# Redesigning a nanobody against a DUF2087 protein

The target is a DUF2087 domain-containing protein from Catenuloplanes.

Target sequence: MSDADDAAVRTFVRDGRLTAMPGKLSRRRAVLDHLARASFAPGRRYREPEINDILRAWCDGVPGVDHVAIRRYLIDLDILAREDGLYWRAYEA

Starting nanobody, numbered sequentially along the chain: QVQLVESGGALVQPGGSLRLSCAASGFKFGGFTARWYRQAPGKEREWVAGMYPAADFTSYEDSVKGRFTISRDDARNTVYLQMNSLKPEDTAVYYCNVIKGREYWGQGTQVTVSS

Modelled complex:
């Protein structure tokens, strides 16, 4: 993790939650990579309700951030992969 | 039915230690985010520590870093908060919390740090 990635995490992660969704792509990726490493075990597959419960903890009580948006960003950035209702860590993304 | 029960709160002198427990029934902690909150008299409930499922990732409120440790024992289905170097400002009711479809709270356990 680079110094810039560490700074993004310190800025956007507080009290075990996101403070906001970063607007800049590089910071958004850094923060969501951090979230994924904390939240999802490599090689394990998750059903959508399990993902939702985890992501709600990351944005509970945070205005303007919801778990559906986080889930979509994780897929769009290739941090998670999904198929047939199952989600898993994309190790190469 | 999901239930959380906190225990271990006590009266302790400054500099002392306590270990709080949060026993779960109706579900297993593995795979869920466990959190500890506290509420001091006249104050709003504040987050203290959290444990996300993967790699036992933990995070802490700044004032407790280095003094408090959250951990989980899956065999006992219990989450712990080890509190060291306790200070009078740590006096509060401590609550554990989990999100499983919705938010669940325990009843709380009182920690009092007084000389």
């Amino acid at each position: 993790m680079s110094d810039a990635d560490d700074a993004a995490v310190r800025t956007f992660v507080r009290d075990g939650r996101l403070t906001a969704m970063p607007g800049k792509l590089s910071r958004r990726r850094a923060v969501l990579d951090h979230l994924a490493r904390a939240s999802f075990a490599p090689g394990r597959r998750y059903r959508e309700p399990e993902i939702n419960d985890i992501l709600r903890a990351w944005c509970d009580g945070v205005p303007g951030v919801d778990h559906v948006a986080i889930r979509r960003y994780l897929i769009d950035l290739d941090i998670l992969a999904r198929e047939d209702g199952l989600y898993w860590r994309a190790y190469e993304a | 039915q999901v239930q959380l029960v906190e225990s271990g709160g006590a009266l302790v002198q400054p500099g002392g230690s306590l270990r709080l427990s949060c026993a779960a029934s109706g579900f297993k902690f593995g795979g869920f985010t466990a959190r500890w909150y506290r509420q001091a008299p006249g104050k709003e409930r504040e987050w203290v520590a959290g444990m996300y499922p993967a790699a036992d990732f933990t995070s802490y409120e700044d004032s407790v870093k280095g003094r408090f440790t959250i951990s989980r024992d899956d065999a006992r289905n219990t989450v712990y908060l080890q509190m060291n170097s306790l200070k009078p400002e740590d006096t509060a009711v401590y609550y554990c919390n989990v999100i499983k479809g919705r938010e669940y709270w325990g009843q709380g356990t009182q920690v009092t740090v007084s000389s």

Every structure and outcome here is computed, and none comes from measurement.

Round 1. R35H replaces a CDR1 arginine that forms a salt bridge with the target's loop residue D60. The variant's predicted affinity decreases, so R35 stays. No reliable binding pose emerges. Histidine is shorter and mostly neutral, so it probably cannot sustain the bridge.

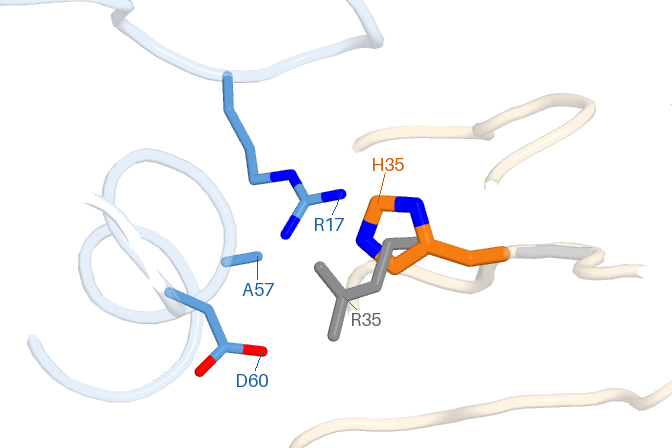
R35H laid onto the parent's pose near target R17, A57 and D60, with the old side chain gray, the new one orange and target residues blue. These views use one predicted model apiece and draw its polar contacts as dashes; the discussion ignores those that don't recur across predictions.

Round 2. F32Y adds a hydroxyl to a CDR1 ring that only grazes D53, on a target helix. Affinity is predicted to rise above that of the parent sequence, and the swap is kept. Y32 rests against D53, perhaps because a ring with a polar tip suits this acidic surface.

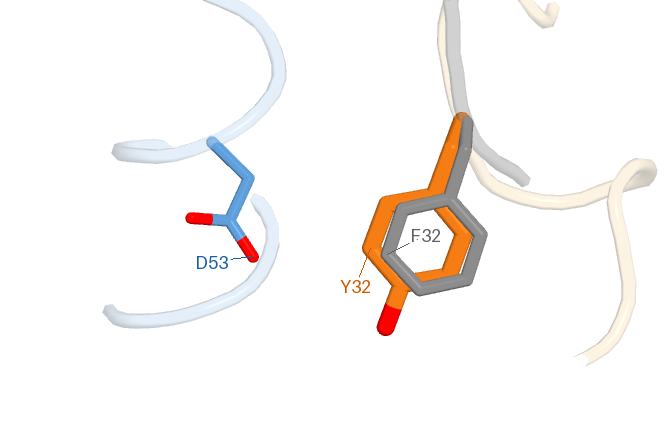
F32Y beside target D53.

Round 3. G31T+F57Y changes a CDR1 glycine that brushes target R44 and I54, and a CDR2 ring lying against the target's helical H34 and A38. Modelled association seems to improve, and both swaps join the parent sequence. T31 hydrogen-bonds to R44 and contacts E50, while Y57 keeps the old ring's partners. The threonine's bond is a plausible contributor, but neither swap is tested alone.

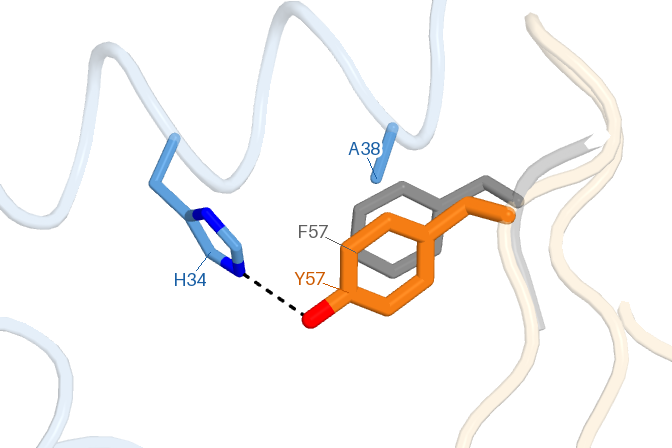
F57Y with target H34 and A38.

Round 4. I99Y alters a CDR3 isoleucine nestled against target D53, R56, A57 and D60. Set against the parent sequence, the variant is predicted to be a much weaker binder and is dropped. It has no dependable pose, and the rigid ring may be too bulky for this spot.

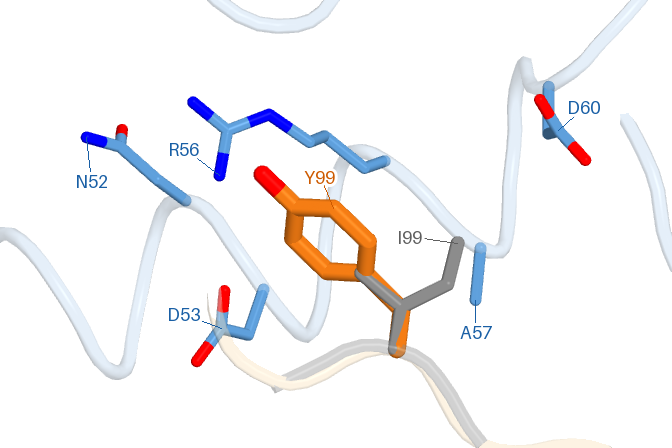
I99Y laid onto the parent's pose, with target N52, D53, R56, A57 and D60.

Round 5. I99M puts a flexible, unbranched side chain at the same site, facing the same four target residues. The swap is predicted to leave the nanobody far less able to bind, so I99 remains. The pose is again uncertain. Methionine is also hydrophobic, which suggests that isoleucine's compact, branched shape matters.

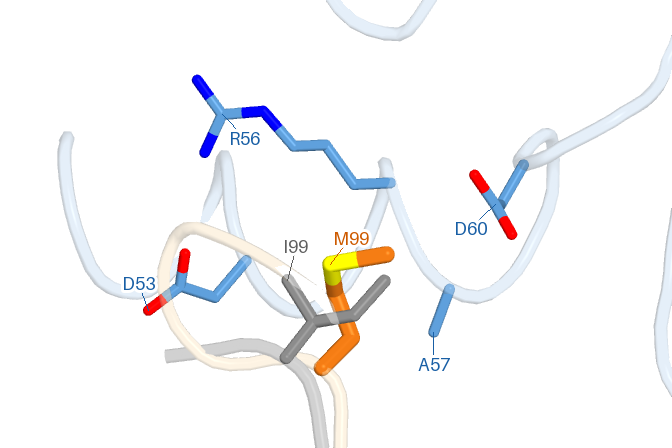
I99M among target D53, R56, A57 and D60.

Round 6. T33I replaces a CDR1 threonine that leans on target A57. With this swap, the binder's hold is expected to tighten, and it is carried forward. I33 reaches I54, A57 and W58, a hydrophobic patch on the target helix, and binder R35 gains a hydrogen bond to the A57 backbone. Trading a hydroxyl for more hydrocarbon likely covers the patch better.

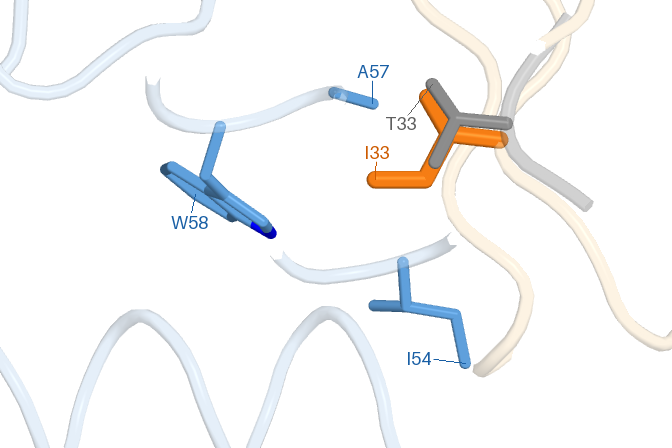
T33I with target I54, A57 and W58.

Round 7. I99Y returns in the parent sequence that now carries I33, where I99 still meets target D53, R56, A57 and D60. Predicted affinity decreases sharply, and the swap is discarded. Y99 touches all four residues, but binder R35 loses its salt bridge to D60 while gaining a hydrogen bond to the target's G16 backbone. Accommodating the ring may disturb the neighboring contacts.

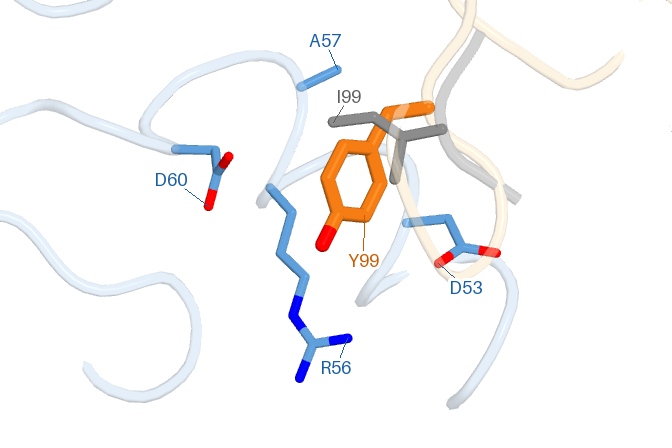
I99Y against target D53, R56, A57 and D60.

Round 8. G101K+E103N changes two CDR3 residues: a glycine whose backbone hydrogen-bonds to target D53, and a glutamate near the like-charged target D60. Affinity is predicted to sink below that of the parent sequence, so neither is kept. K101 retains the backbone bond, and N103 hydrogen-bonds to D60. These favorable-looking contacts do not explain the loss, and the two effects cannot be separated.

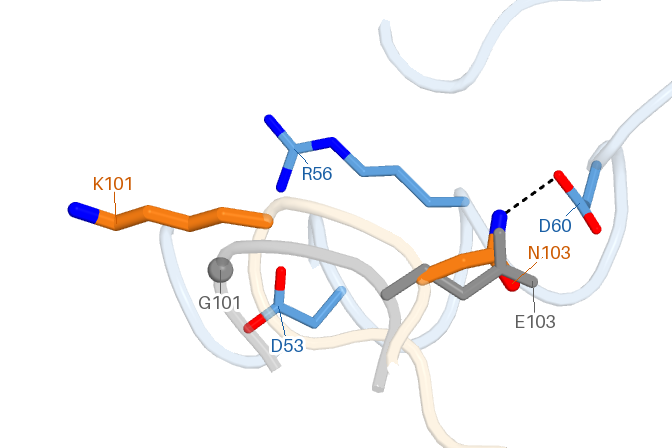
G101K+E103N near target D53, R56 and D60.

Round 9. Y57D replaces the CDR2 ring, which now lies against target R37 and A38. Modelled association seems to deteriorate greatly, and Y57 stays. No trustworthy pose is found. An acid near an arginine might look attractive, but aspartate probably gives up too much packing surface.

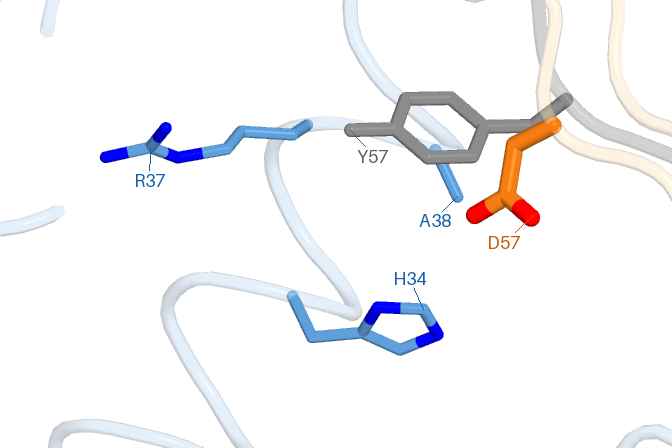
Y57D laid onto the parent's pose beside target H34, R37 and A38.

Round 10. I99M is also revisited with I33 present, replacing the isoleucine that contacts target D53, R56, A57 and D60. The variant is computed to be a weaker binder than the parent sequence and is set aside. M99 keeps those partners. Elsewhere, binder R35 hydrogen-bonds to the target's G16 backbone, binder Y37 hydrogen-bonds to target R17, and binder E103 forms a salt bridge with R17. However, the bridge from R35 to D60 disappears, as in round 7, and the new bonds apparently do not compensate.

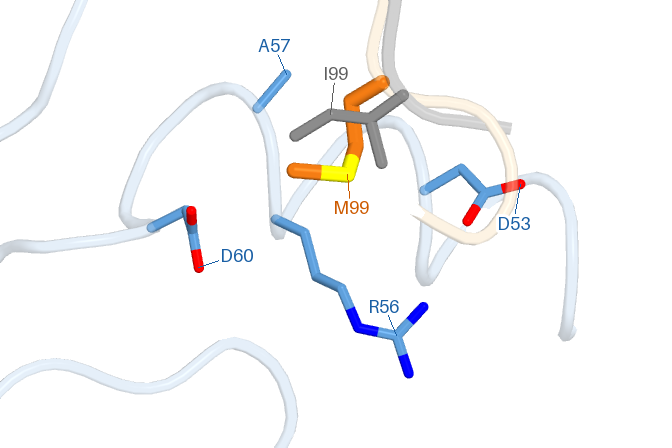
I99M with target D53, R56, A57 and D60.

Round 11. Y52H+S59G changes two CDR2 residues. Y52 hydrogen-bonds to the backbone of target G16 and rests on A38 and W58, while S59 scarcely reaches G16. The pair is predicted to leave the nanobody far less able to bind, and both are dropped. With no reliable pose, the cause is unclear: histidine may fall short of tyrosine's contacts, or glycine may loosen the backbone.

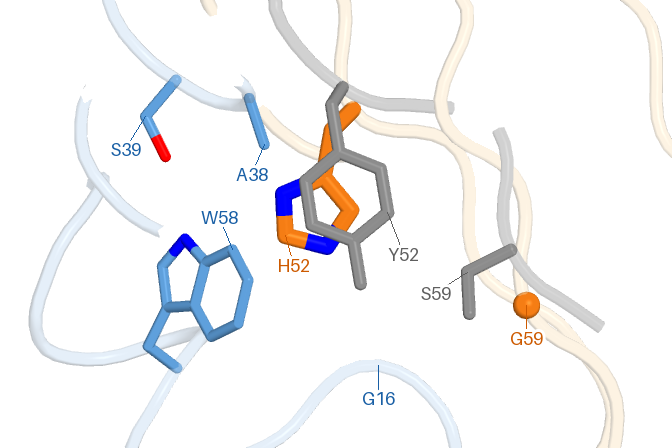
Y52H+S59G near target G16, A38, S39 and W58.

Round 12. Y57L substitutes an aliphatic side chain for the ring against target R37 and A38. The binder's hold is expected to loosen greatly, so the parent sequence stands. L57 touches only A38. Together with round 9, this suggests that the site needs an aromatic ring's breadth and reach.

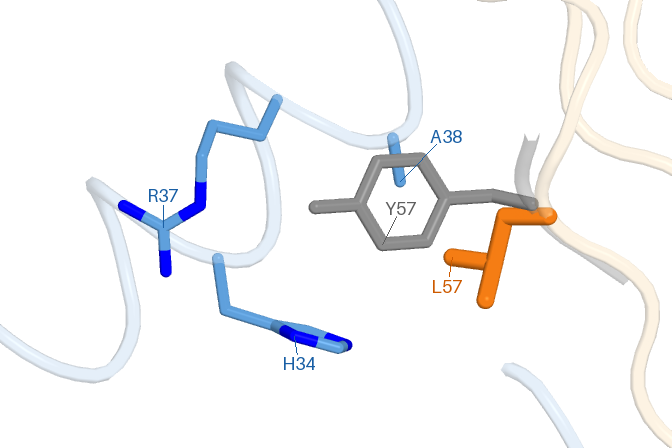
Y57L beside target H34, R37 and A38.

Round 13. K100I removes a CDR3 lysine that makes only glancing contact with target D53. Predicted affinity decreases steeply, and K100 is retained. I100 is just as peripheral, but binder R35 loses its bridge to D60 while binder Y37 gains a hydrogen bond to target R17. The lysine may support the loop's shape or offer useful charge near an acidic surface, although its direct contacts do not explain so large a loss.

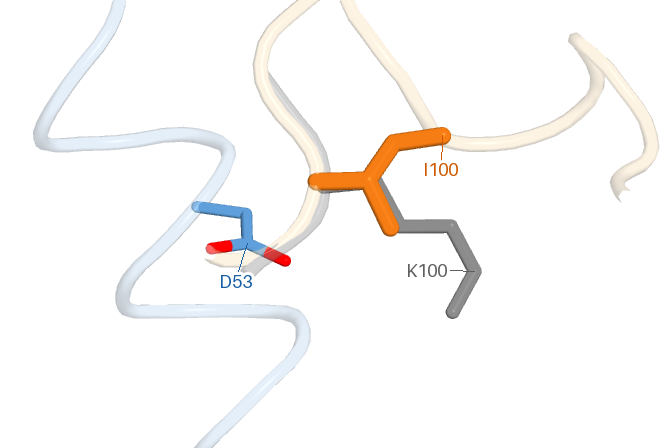
K100I near target D53.

Round 14. R35Y replaces the arginine that now both bridges to target D60 and hydrogen-bonds to the A57 backbone. Affinity is predicted to sink far below that of the parent sequence, and the swap is dropped. As with histidine, no convincing pose emerges. Neither ring offers arginine's long, positively charged reach, which probably accounts for both results.

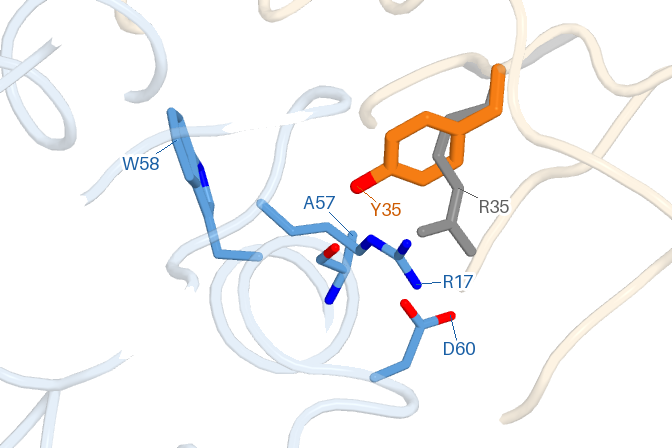
R35Y laid onto the parent's pose, with target R17, A57, W58 and D60.

Round 15. G30S adds a small polar side chain to a CDR1 glycine at the fringe of the target's loop residue R44. Modelled association seems to improve, and the swap is kept. S30 makes a backbone hydrogen bond with R44, while binder T31 loses contact with target E50. Serine may help by steadying CDR1 in a shape that permits this bond.

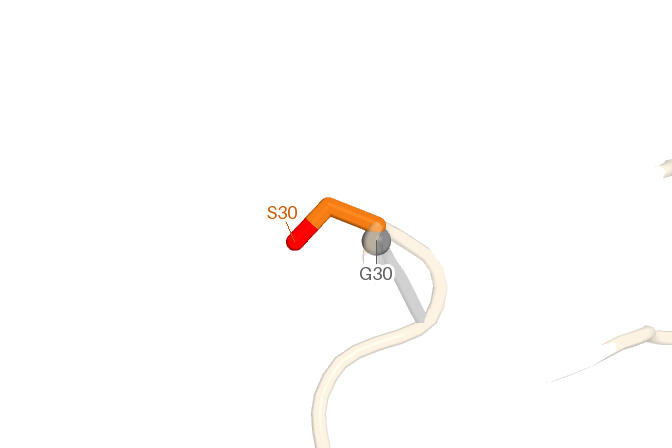
G30S, with no target residue close enough to be drawn.

Round 16. Y52F+Y57Q changes both CDR2 tyrosines. Y52 bonds to the target's G16 backbone and contacts A38 and W58, while Y57 now hydrogen-bonds to H34 and lies against H34 and A38. The variant is predicted to be a much weaker binder than the parent sequence and is not kept. F52 contacts G16, A38 and W58 without the hydrogen bond, and Q57 touches only A38. Binder I33 and W47 lose contact with target I54 and G16, respectively, and binder R35 sits near the like-charged target R17. Either swap, or both, could drive these losses.

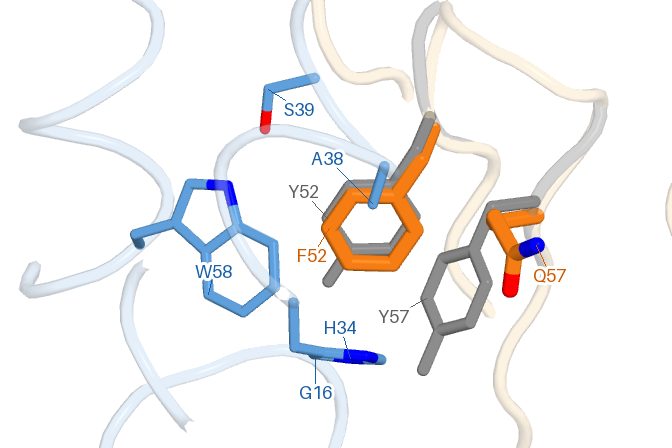
Y52F+Y57Q with target G16, H34, A38, S39 and W58.

The best design comes from round 15 and carries G30S+G31T+F32Y+T33I+F57Y. It is predicted to bind far better than the starting nanobody, with a confidently modelled interface.

Final sequence: QVQLVESGGALVQPGGSLRLSCAASGFKFSTYIARWYRQAPGKEREWVAGMYPAADYTSYEDSVKGRFTISRDDARNTVYLQMNSLKPEDTAVYYCNVIKGREYWGQGTQVTVSS

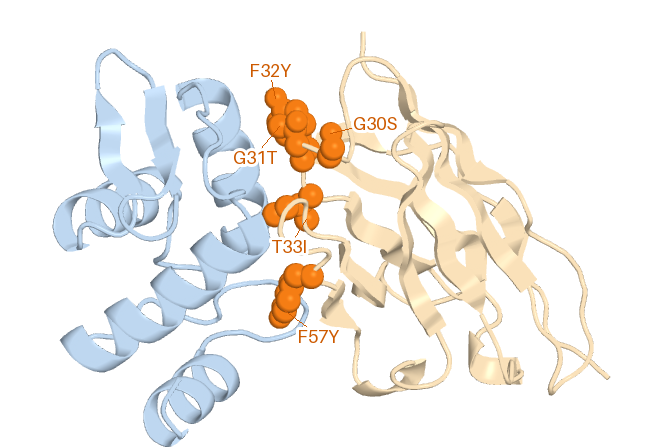
The whole final complex, with the target pale blue, the binder pale orange and side chains that differ from the start shown as orange spheres.

Against this target, the predictions favor branched hydrophobic side chains on the helix spanning D53 to W58. Binder I33 covers I54, A57 and W58, while binder I99 fits against D53, R56, A57 and D60. Beside them, arginine at binder position 35 supplies the salt bridge to target D60, which several variants with weaker predicted binding lose.

The models also favor small polar residues at binder positions 30 and 31, facing target R44, and tyrosine at 32, against target E50 and D53. In CDR2, they favor keeping Y52 for target G16, A38 and W58, and an aromatic ring at 57 for target H34 and A38. Binder W47, P53, A54 and G101 add further contacts, though none is tested alone.

The predictions argue against histidine or tyrosine at binder position 35, tyrosine or methionine at 99, aspartate or leucine at 57, and isoleucine in place of K100. They also suggest caution about counting on new polar bonds, which accompany lower predicted affinity in several rounds.